The surface that the binder covers on the MalT-like TPR region domain-containing protein from Candidatus Rokubacteria bacterium is mostly helical. A hydrophobic strip of alanine, leucine and isoleucine runs along one helix, bordered by histidines and acidic side chains, and leads to a loop bearing both positive and negative charge.

Target sequence: MQPPRSGPFPYAPINRRPTITWPNGARLALWVIPNVETAHARHLLGDIESHPDRFDAESGEAHYRQALALAEPRGMRPLVAHCHLGLGKLYRRTGKREQAQEHLTTAATLYHEMDMRFWLEKAEVEMRYLS

Starting design, a minibinder of 90 residues: GSEDLRKALGEVLKENKEALEDAKDSSVSAKEFEAAFKAIVKIVIRAIAKYLENEEDVEALKKALKEAGVDISDEEVDKAIKEGKEEAAQ

All structures and binding effects described here are computed predictions, not experimental findings.

Two binder helices meet this surface. On the first, Leu9 and Val12 lie against the hydrophobic strip, Glu11 hydrogen-bonds to target His51, and Asn16 to target His43 and Asp47. On the second, Ala39, Ile40, Ile43, Val44 and Ala47 cover the target from Glu37 to Leu45. Each round modifies the best design so far, called the reference, and is compared with it.

Round 1 combines Asp4Lys and Val12Tyr, and predicted affinity falls sharply. In the reference, binder Asp4 sits close to the like charge of target Asp53, while Val12 nestles among target Leu44, Asp47, Ile48 and His51. The variant cannot be placed reliably on the target. A tyrosine ring may be too large for the valine's niche, although the two substitutions cannot be judged separately.

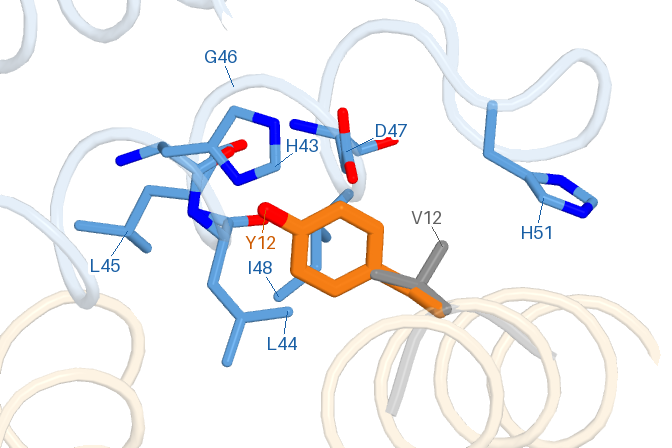
Val12Tyr, laid onto the earlier pose near target Leu44, Asp47, Ile48 and His51, with the old side chain gray, the new one orange and target residues blue. These views use one predicted model apiece and draw its polar contacts as dashes; only those that persist from model to model count as bonds in the text.

As for Ala8Gln and Glu32Gln in round 2, the design is modelled to bind about as well as before. Binder Gln8 keeps the alanine's contact with target His51 and adds a hydrogen bond to the backbone of target Ile48, but binder Glu11 loses its bond to that histidine. One polar contact may simply replace another. Position 32, on the second helix, has no steady partner in either form. The starting design remains the reference.

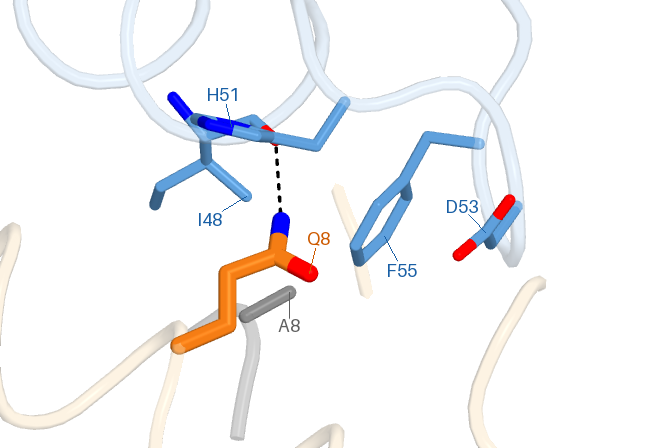
Ala8Gln beside target Ile48, His51, Asp53 and Phe55.

The expectation in round 3 is that Asp4Gln and Leu20Met strengthen binding. Neutral Gln4 rests against target Asp53, where two carboxylates had faced each other. Further along the first helix, the flexible Met20 keeps the contact with target His40 and also reaches target Trp31. The binder shifts, its Lys7 forming a salt bridge with target Asp53 and its Glu11 settling against target His51. Charge relief and added packing could each contribute. Both substitutions enter the reference.

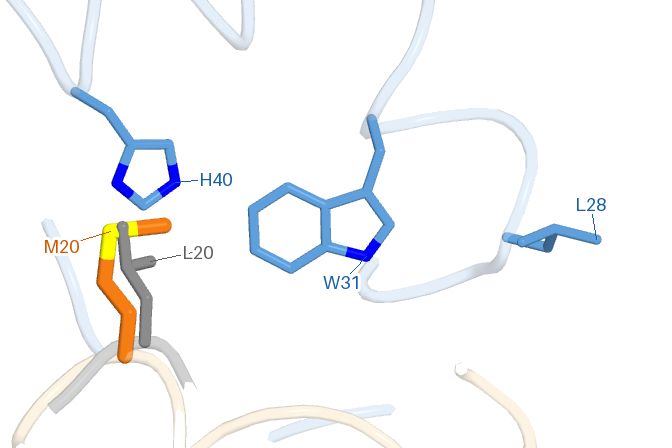
Leu20Met with target Leu28, Trp31 and His40.

With Ala8Ile and Val28Met in round 4, affinity is predicted to increase. Binder Ala8 touched only target His51, whereas the larger, branched isoleucine spans His51, Asp53 and Arg54 of the target loop. In the adjusted pose, binder Gln4 hydrogen-bonds to the backbone of target Asp53, and binder Val12 and Leu13 gain contact with target Leu44, though Glu11 gives up its packing against target His51. Loop position 28 has no lasting contact before or after, making Ile8 the likelier contributor. Both are carried forward.

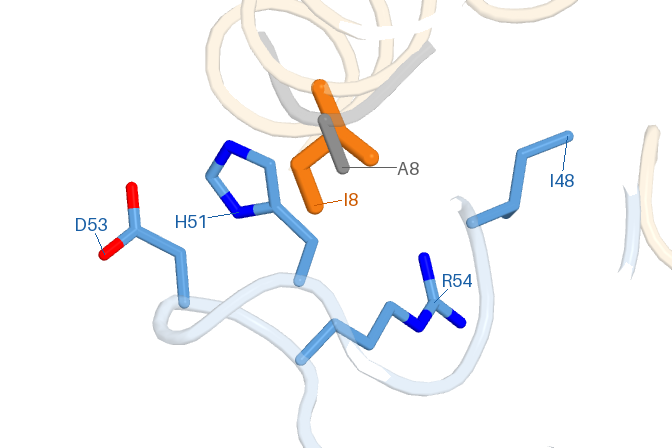
Ala8Ile among target Ile48, His51, Asp53 and Arg54.

Given Asp25Ser and Glu32Tyr in round 5, the binder ends up with much the same computed affinity. Loop position 25 stays out of the interface. Tyr32 finds a hydrophobic partner in target Leu28, but the binder moves, and its Ala23 loses the contact it has with target Pro78 in the reference. Gain and loss may cancel, and neither substitution is kept.

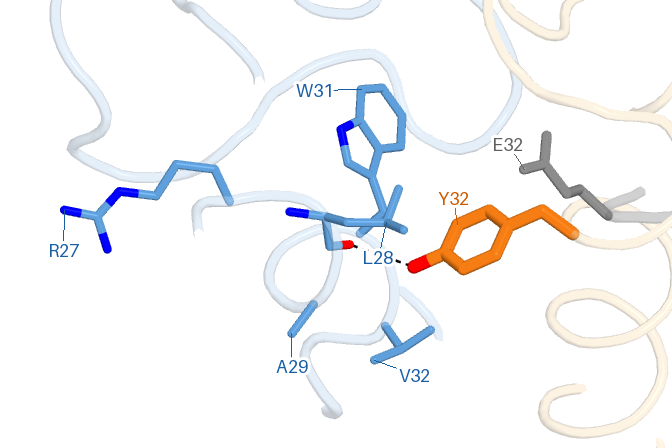
Glu32Tyr near target Arg27, Leu28 and Trp31.

In round 6, Leu9Glu and Ala23Leu are expected to weaken binding. Binder Leu9 lay against target Ile48, while the glutamate turns to target His51 and forms a salt bridge with target Arg54, close to the like charge of Asp53. Leu23 retains the contact with target Pro78. The displaced binder picks up some packing elsewhere, but its Gln4 and Lys7 both let go of target Asp53. A new salt bridge seems a poor exchange for these contacts, and the reference stands.

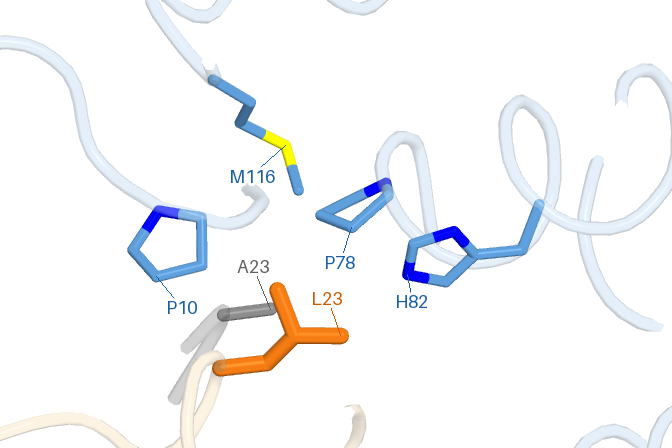
Ala23Leu with target Pro10, Pro78, His82 and Met116.

Round 7 brings Gln4Glu and Ala36Met, and predicted affinity stays put. Binder Glu4 still leans on target Asp53, but loses the backbone hydrogen bond and again pairs like charges. Met36, on the second helix, grazes target Glu37, where alanine had no steady contact. The tolerance of an acid at position 4 cautions against explaining round 3 by charge relief alone. The reference is unchanged.

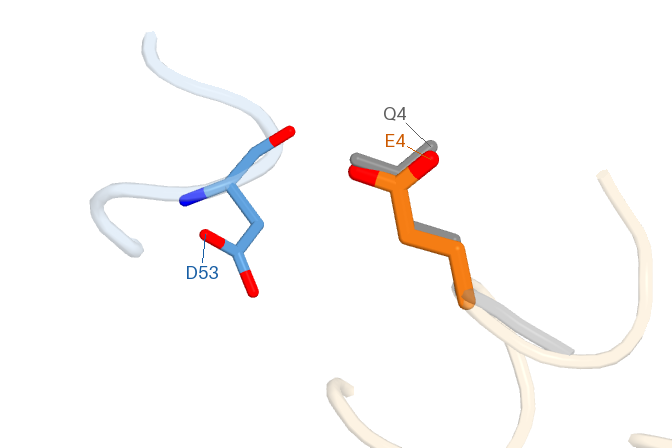
Gln4Glu next to target Asp53.

As for Leu5Gln and Ile40Arg in round 8, the design is modelled to bind far worse. Binder Arg40 touches target Glu37, His40 and Ala41, as the isoleucine did, and even adds a salt bridge to the glutamate. Yet the pose changes: binder position 5 loses its faint contact with target Arg54, and Gln4 and Lys7 part from target Asp53. A long, charged side chain at position 40 may fit only by unseating the binder, though Gln5 could share the blame. Both are discarded.

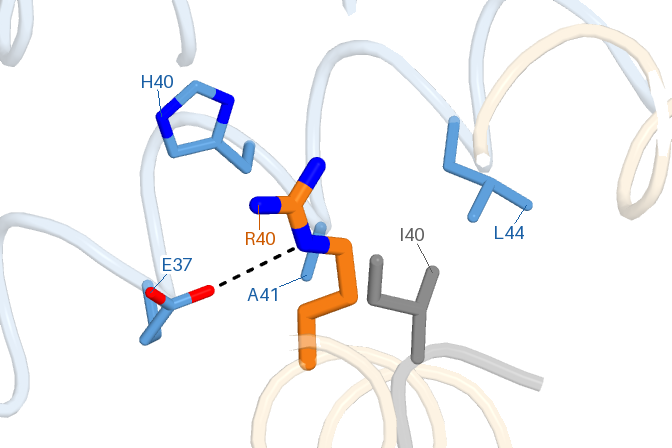
Ile40Arg with target Glu37, His40, Ala41 and Leu44.

The prediction for round 9 is that Ser27Thr and Phe37Leu leave binding essentially unchanged. Loop position 27 has no steady partner either way. Binder Phe37 only brushed target Leu44, and the smaller leucine loses that touch, while a shift lets binder Asp22 hydrogen-bond to target Trp119. The phenyl ring appears to add little. Neither substitution is adopted.

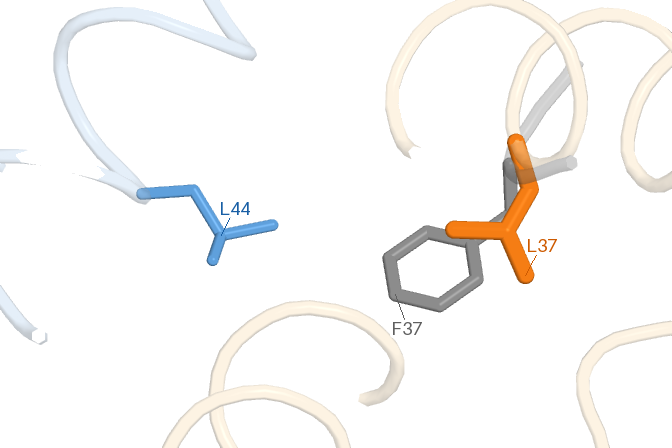
Phe37Leu near target Leu44.

With Met28Tyr and Ile40Tyr in round 10, affinity is expected to drop steeply. No reliable bound arrangement emerges, so only the old contacts offer guidance. Binder Met28 lay in a loop without a steady partner, whereas Ile40 fitted against target Glu37, His40 and Ala41. Crowding by a rigid ring between the helices is a plausible cause. The reference is retained.

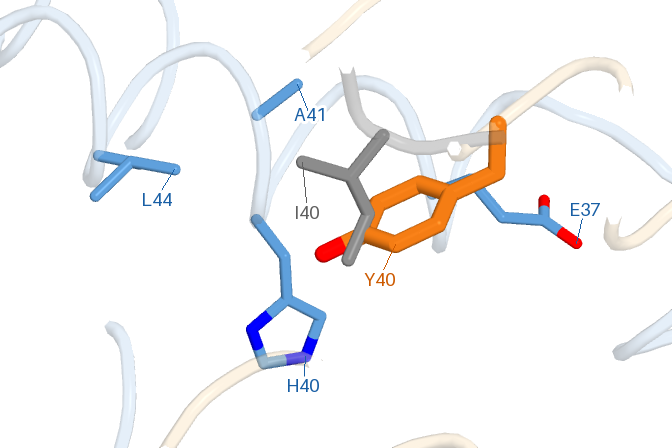
Ile40Tyr with target Glu37, His40, Ala41 and Leu44.

After Ser29Gly and Glu32Asn in round 11, the binder ends up about level with the reference in predicted affinity. Neither the loop position nor the helical one engages the target steadily, before or after, which fits the lack of effect. Both substitutions are set aside.

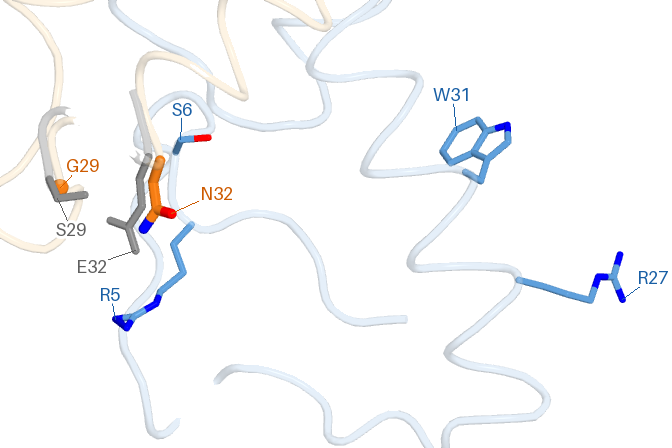
Glu32Asn and Ser29Gly with target Arg5, Ser6, Arg27 and Trp31.

In round 12, Met20His and Ala35Trp are predicted to weaken binding. Binder His20 still meets target His40, and position 35 on the second helix finds no partner even as tryptophan. The binder shifts, and its Ala23 leaves target Pro78. A polar, less pliable ring may suit position 20 less well than methionine, but the contacts do not settle the cause. The reference stays.

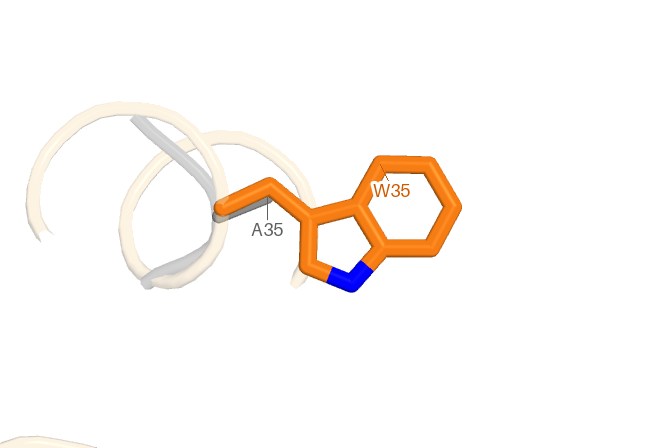
Ala35Trp, with the old binder laid onto the new pose and no target residue near enough to draw.

Round 13 pairs Val12Ile with Ser29Val, and computed affinity decreases. Binder Ile12 keeps target Asp47 and Ile48 as neighbours but trades Leu44 for His51, while position 29 remains out of contact. Binder Tyr51 gains a contact with target Glu49, but the polar links from Gln4 and Lys7 to target Asp53, and from Glu11 to target His51, are lost. Taken with round 1, this suggests that position 12 has little room for even one more carbon. The pair is dropped.

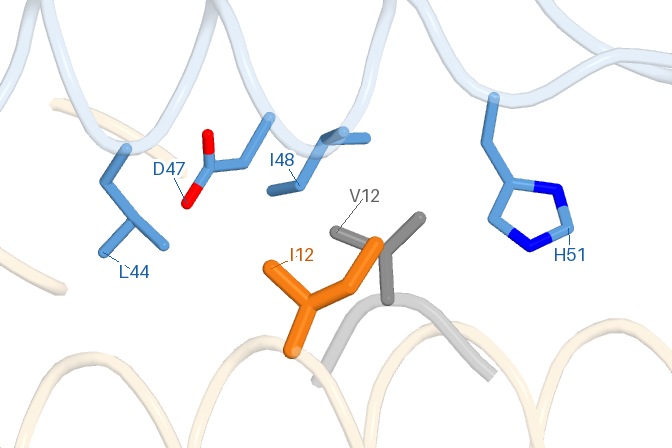
Val12Ile among target Leu44, Asp47, Ile48 and His51.

As for Glu11Trp and Ala23Arg in round 14, the design is expected to bind much worse. Binder Trp11 lies against target His51 without the glutamate's hydrogen bond, and Arg23 reaches target Met116 instead of Pro78. The salt bridge from binder Lys7 to target Asp53 also breaks. Two bulky replacements on the first helix may push it out of register, though their shares are unknown. Neither is kept.

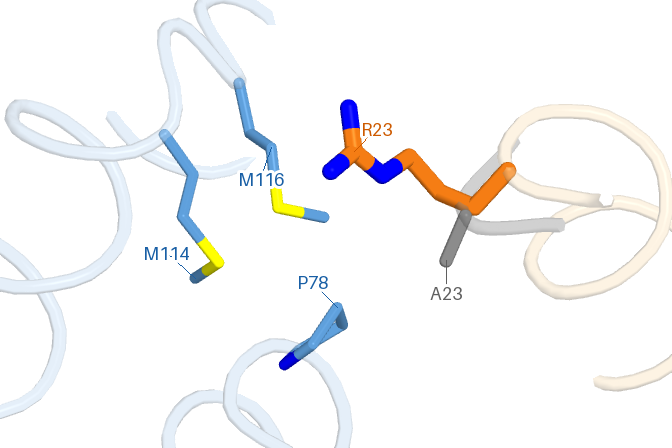
Ala23Arg near target Pro78, Met114 and Met116.

The expectation in round 15 is that Glu11Asp and Ile48Pro weaken binding. Aspartate, one carbon shorter than glutamate, scarcely reaches target His51 and loses the hydrogen bond. The binder's Ile48 had only a glancing contact with target Leu45, but proline lacks a backbone amide hydrogen and may distort the second helix. The polar links to target Asp53 disappear, as does the contact of binder Ala39 with target Glu37. Either substitution could be responsible, and the reference holds.

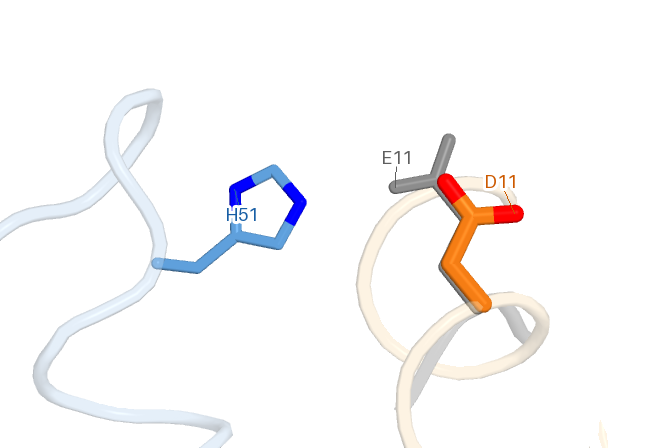
Glu11Asp beside target His51.

With Ala23Thr and Tyr51Asn in round 16, predicted affinity rises. Binder Thr23 rests on target Pro78, as alanine did, and position 51 on the second helix has no steady contact in either form. Threonine may fill the space beside the proline a little better in the shifted pose, but the contacts do not explain the gain. Both substitutions join the reference.

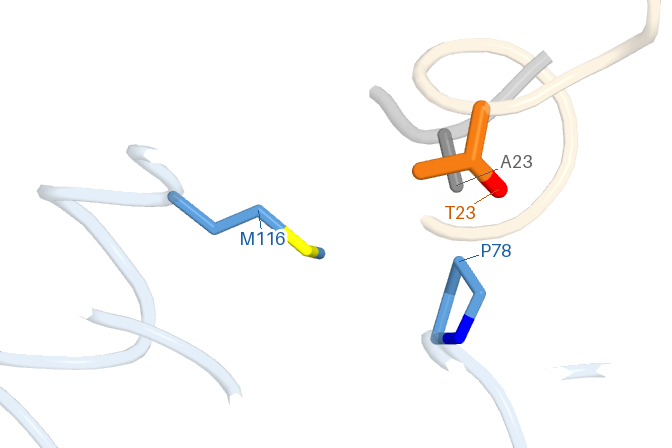
Ala23Thr with target Pro78 and Met116.

Given Ser27Leu and Ile43Asn in round 17, the design is modelled to bind about as well as before. Position 27 still has no partner. Binder Asn43 preserves the contacts with target Glu37 and Ala41, and its amide adds a hydrogen bond to the glutamate. Binder Val12 and Leu13, however, lose contact with target Leu44, perhaps offsetting that bond. The reference is unchanged.

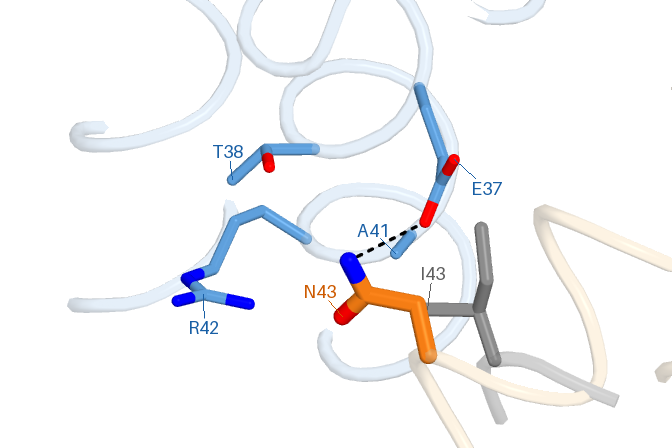
Ile43Asn with target Glu37, Thr38, Ala41 and Arg42.

In round 18, Glu15Leu and Ile48Phe are predicted to weaken binding greatly. In the reference, binder Glu15 lies against target Trp119 and binder Ile48 skims target Leu45. The variant has no dependable placement, so the cause is uncertain: the phenyl ring may crowd the interface, or leucine may suit its edge less well than glutamate. Both are discarded.

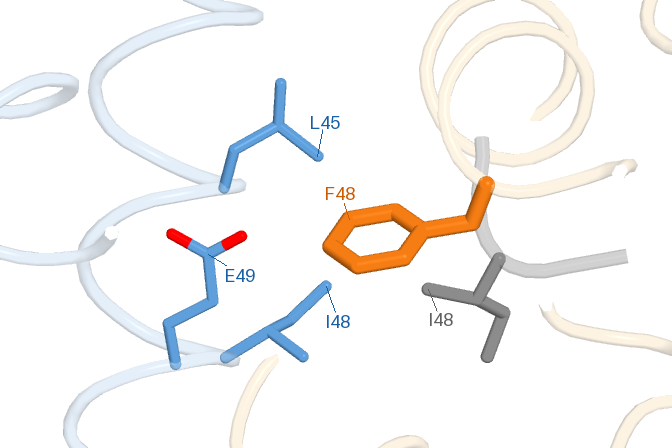
Binder Ile48Phe near target Leu45, Ile48 and Glu49.

Round 19 introduces Gln4Met and Met28Tyr, and expected affinity holds steady. Binder Met4 stays against target Asp53 without the hydrogen bond, Tyr28 loses the methionine's slight touch on target Arg16, and binder Ile8 gains contact with target Ile48. Since Met28Tyr is tolerated here, Ile40Tyr becomes the likelier cause of the loss in round 10. Neither substitution is carried forward.

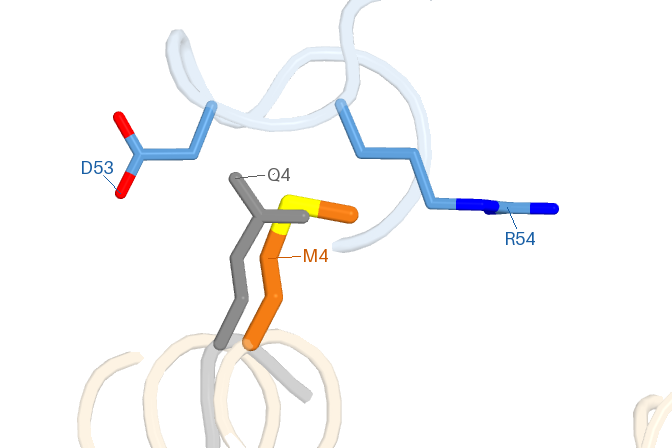
Gln4Met beside target Asp53 and Arg54.

The best design overall is that of round 16, carrying Asp4Gln, Ala8Ile, Leu20Met, Ala23Thr, Val28Met and Tyr51Asn. It is predicted to bind far better than the starting design, and its interface is modelled with confidence.

Final sequence: GSEQLRKILGEVLKENKEAMEDTKDSSMSAKEFEAAFKAIVKIVIRAIAKNLENEEDVEALKKALKEAGVDISDEEVDKAIKEGKEEAAQ

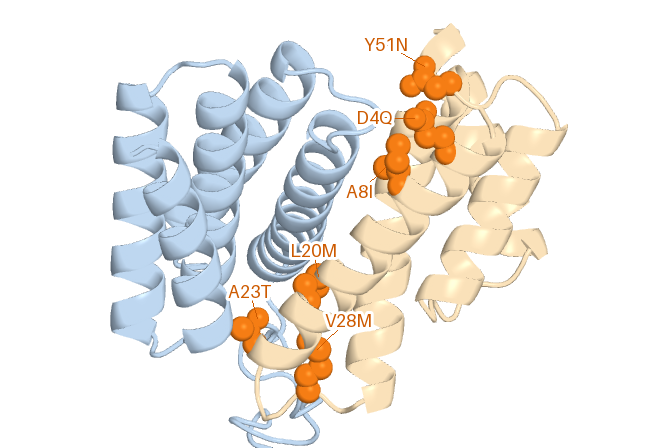
The whole final complex, with the target pale blue, the binder pale orange and the side chains that differ from the start as orange spheres.

The predictions favor a binder that covers target Ala41, Leu44, Leu45 and Ile48 with closely fitted aliphatic side chains: Leu9, Val12 and Leu13 from the first helix, and Ile40, Val44 and Ala47 from the second. Beside this core they favor hydrogen-bonding groups of suitable reach, with Asn16 meeting target His43 and Asp47, and Glu11 meeting target His51. The improved designs add isoleucine at binder position 8 against the target loop, methionine at 20 against target His40 and threonine at 23 against target Pro78, although each arrived with a second substitution. Binder position 4 accepts glutamine, glutamate or methionine beside target Asp53, position 43 accepts asparagine, and positions 25, 27 and 32 appear permissive.

With the same caution about paired substitutions, the predictions disfavor larger side chains at binder positions 12 and 40, an acid at 9, tryptophan or aspartate at 11, bulky residues at 23, and proline or phenylalanine at 48. Several poorer variants gain a local contact, even a salt bridge, while losing their hold on target Asp53. The favored designs keep the hydrophobic strip and the charged loop engaged together.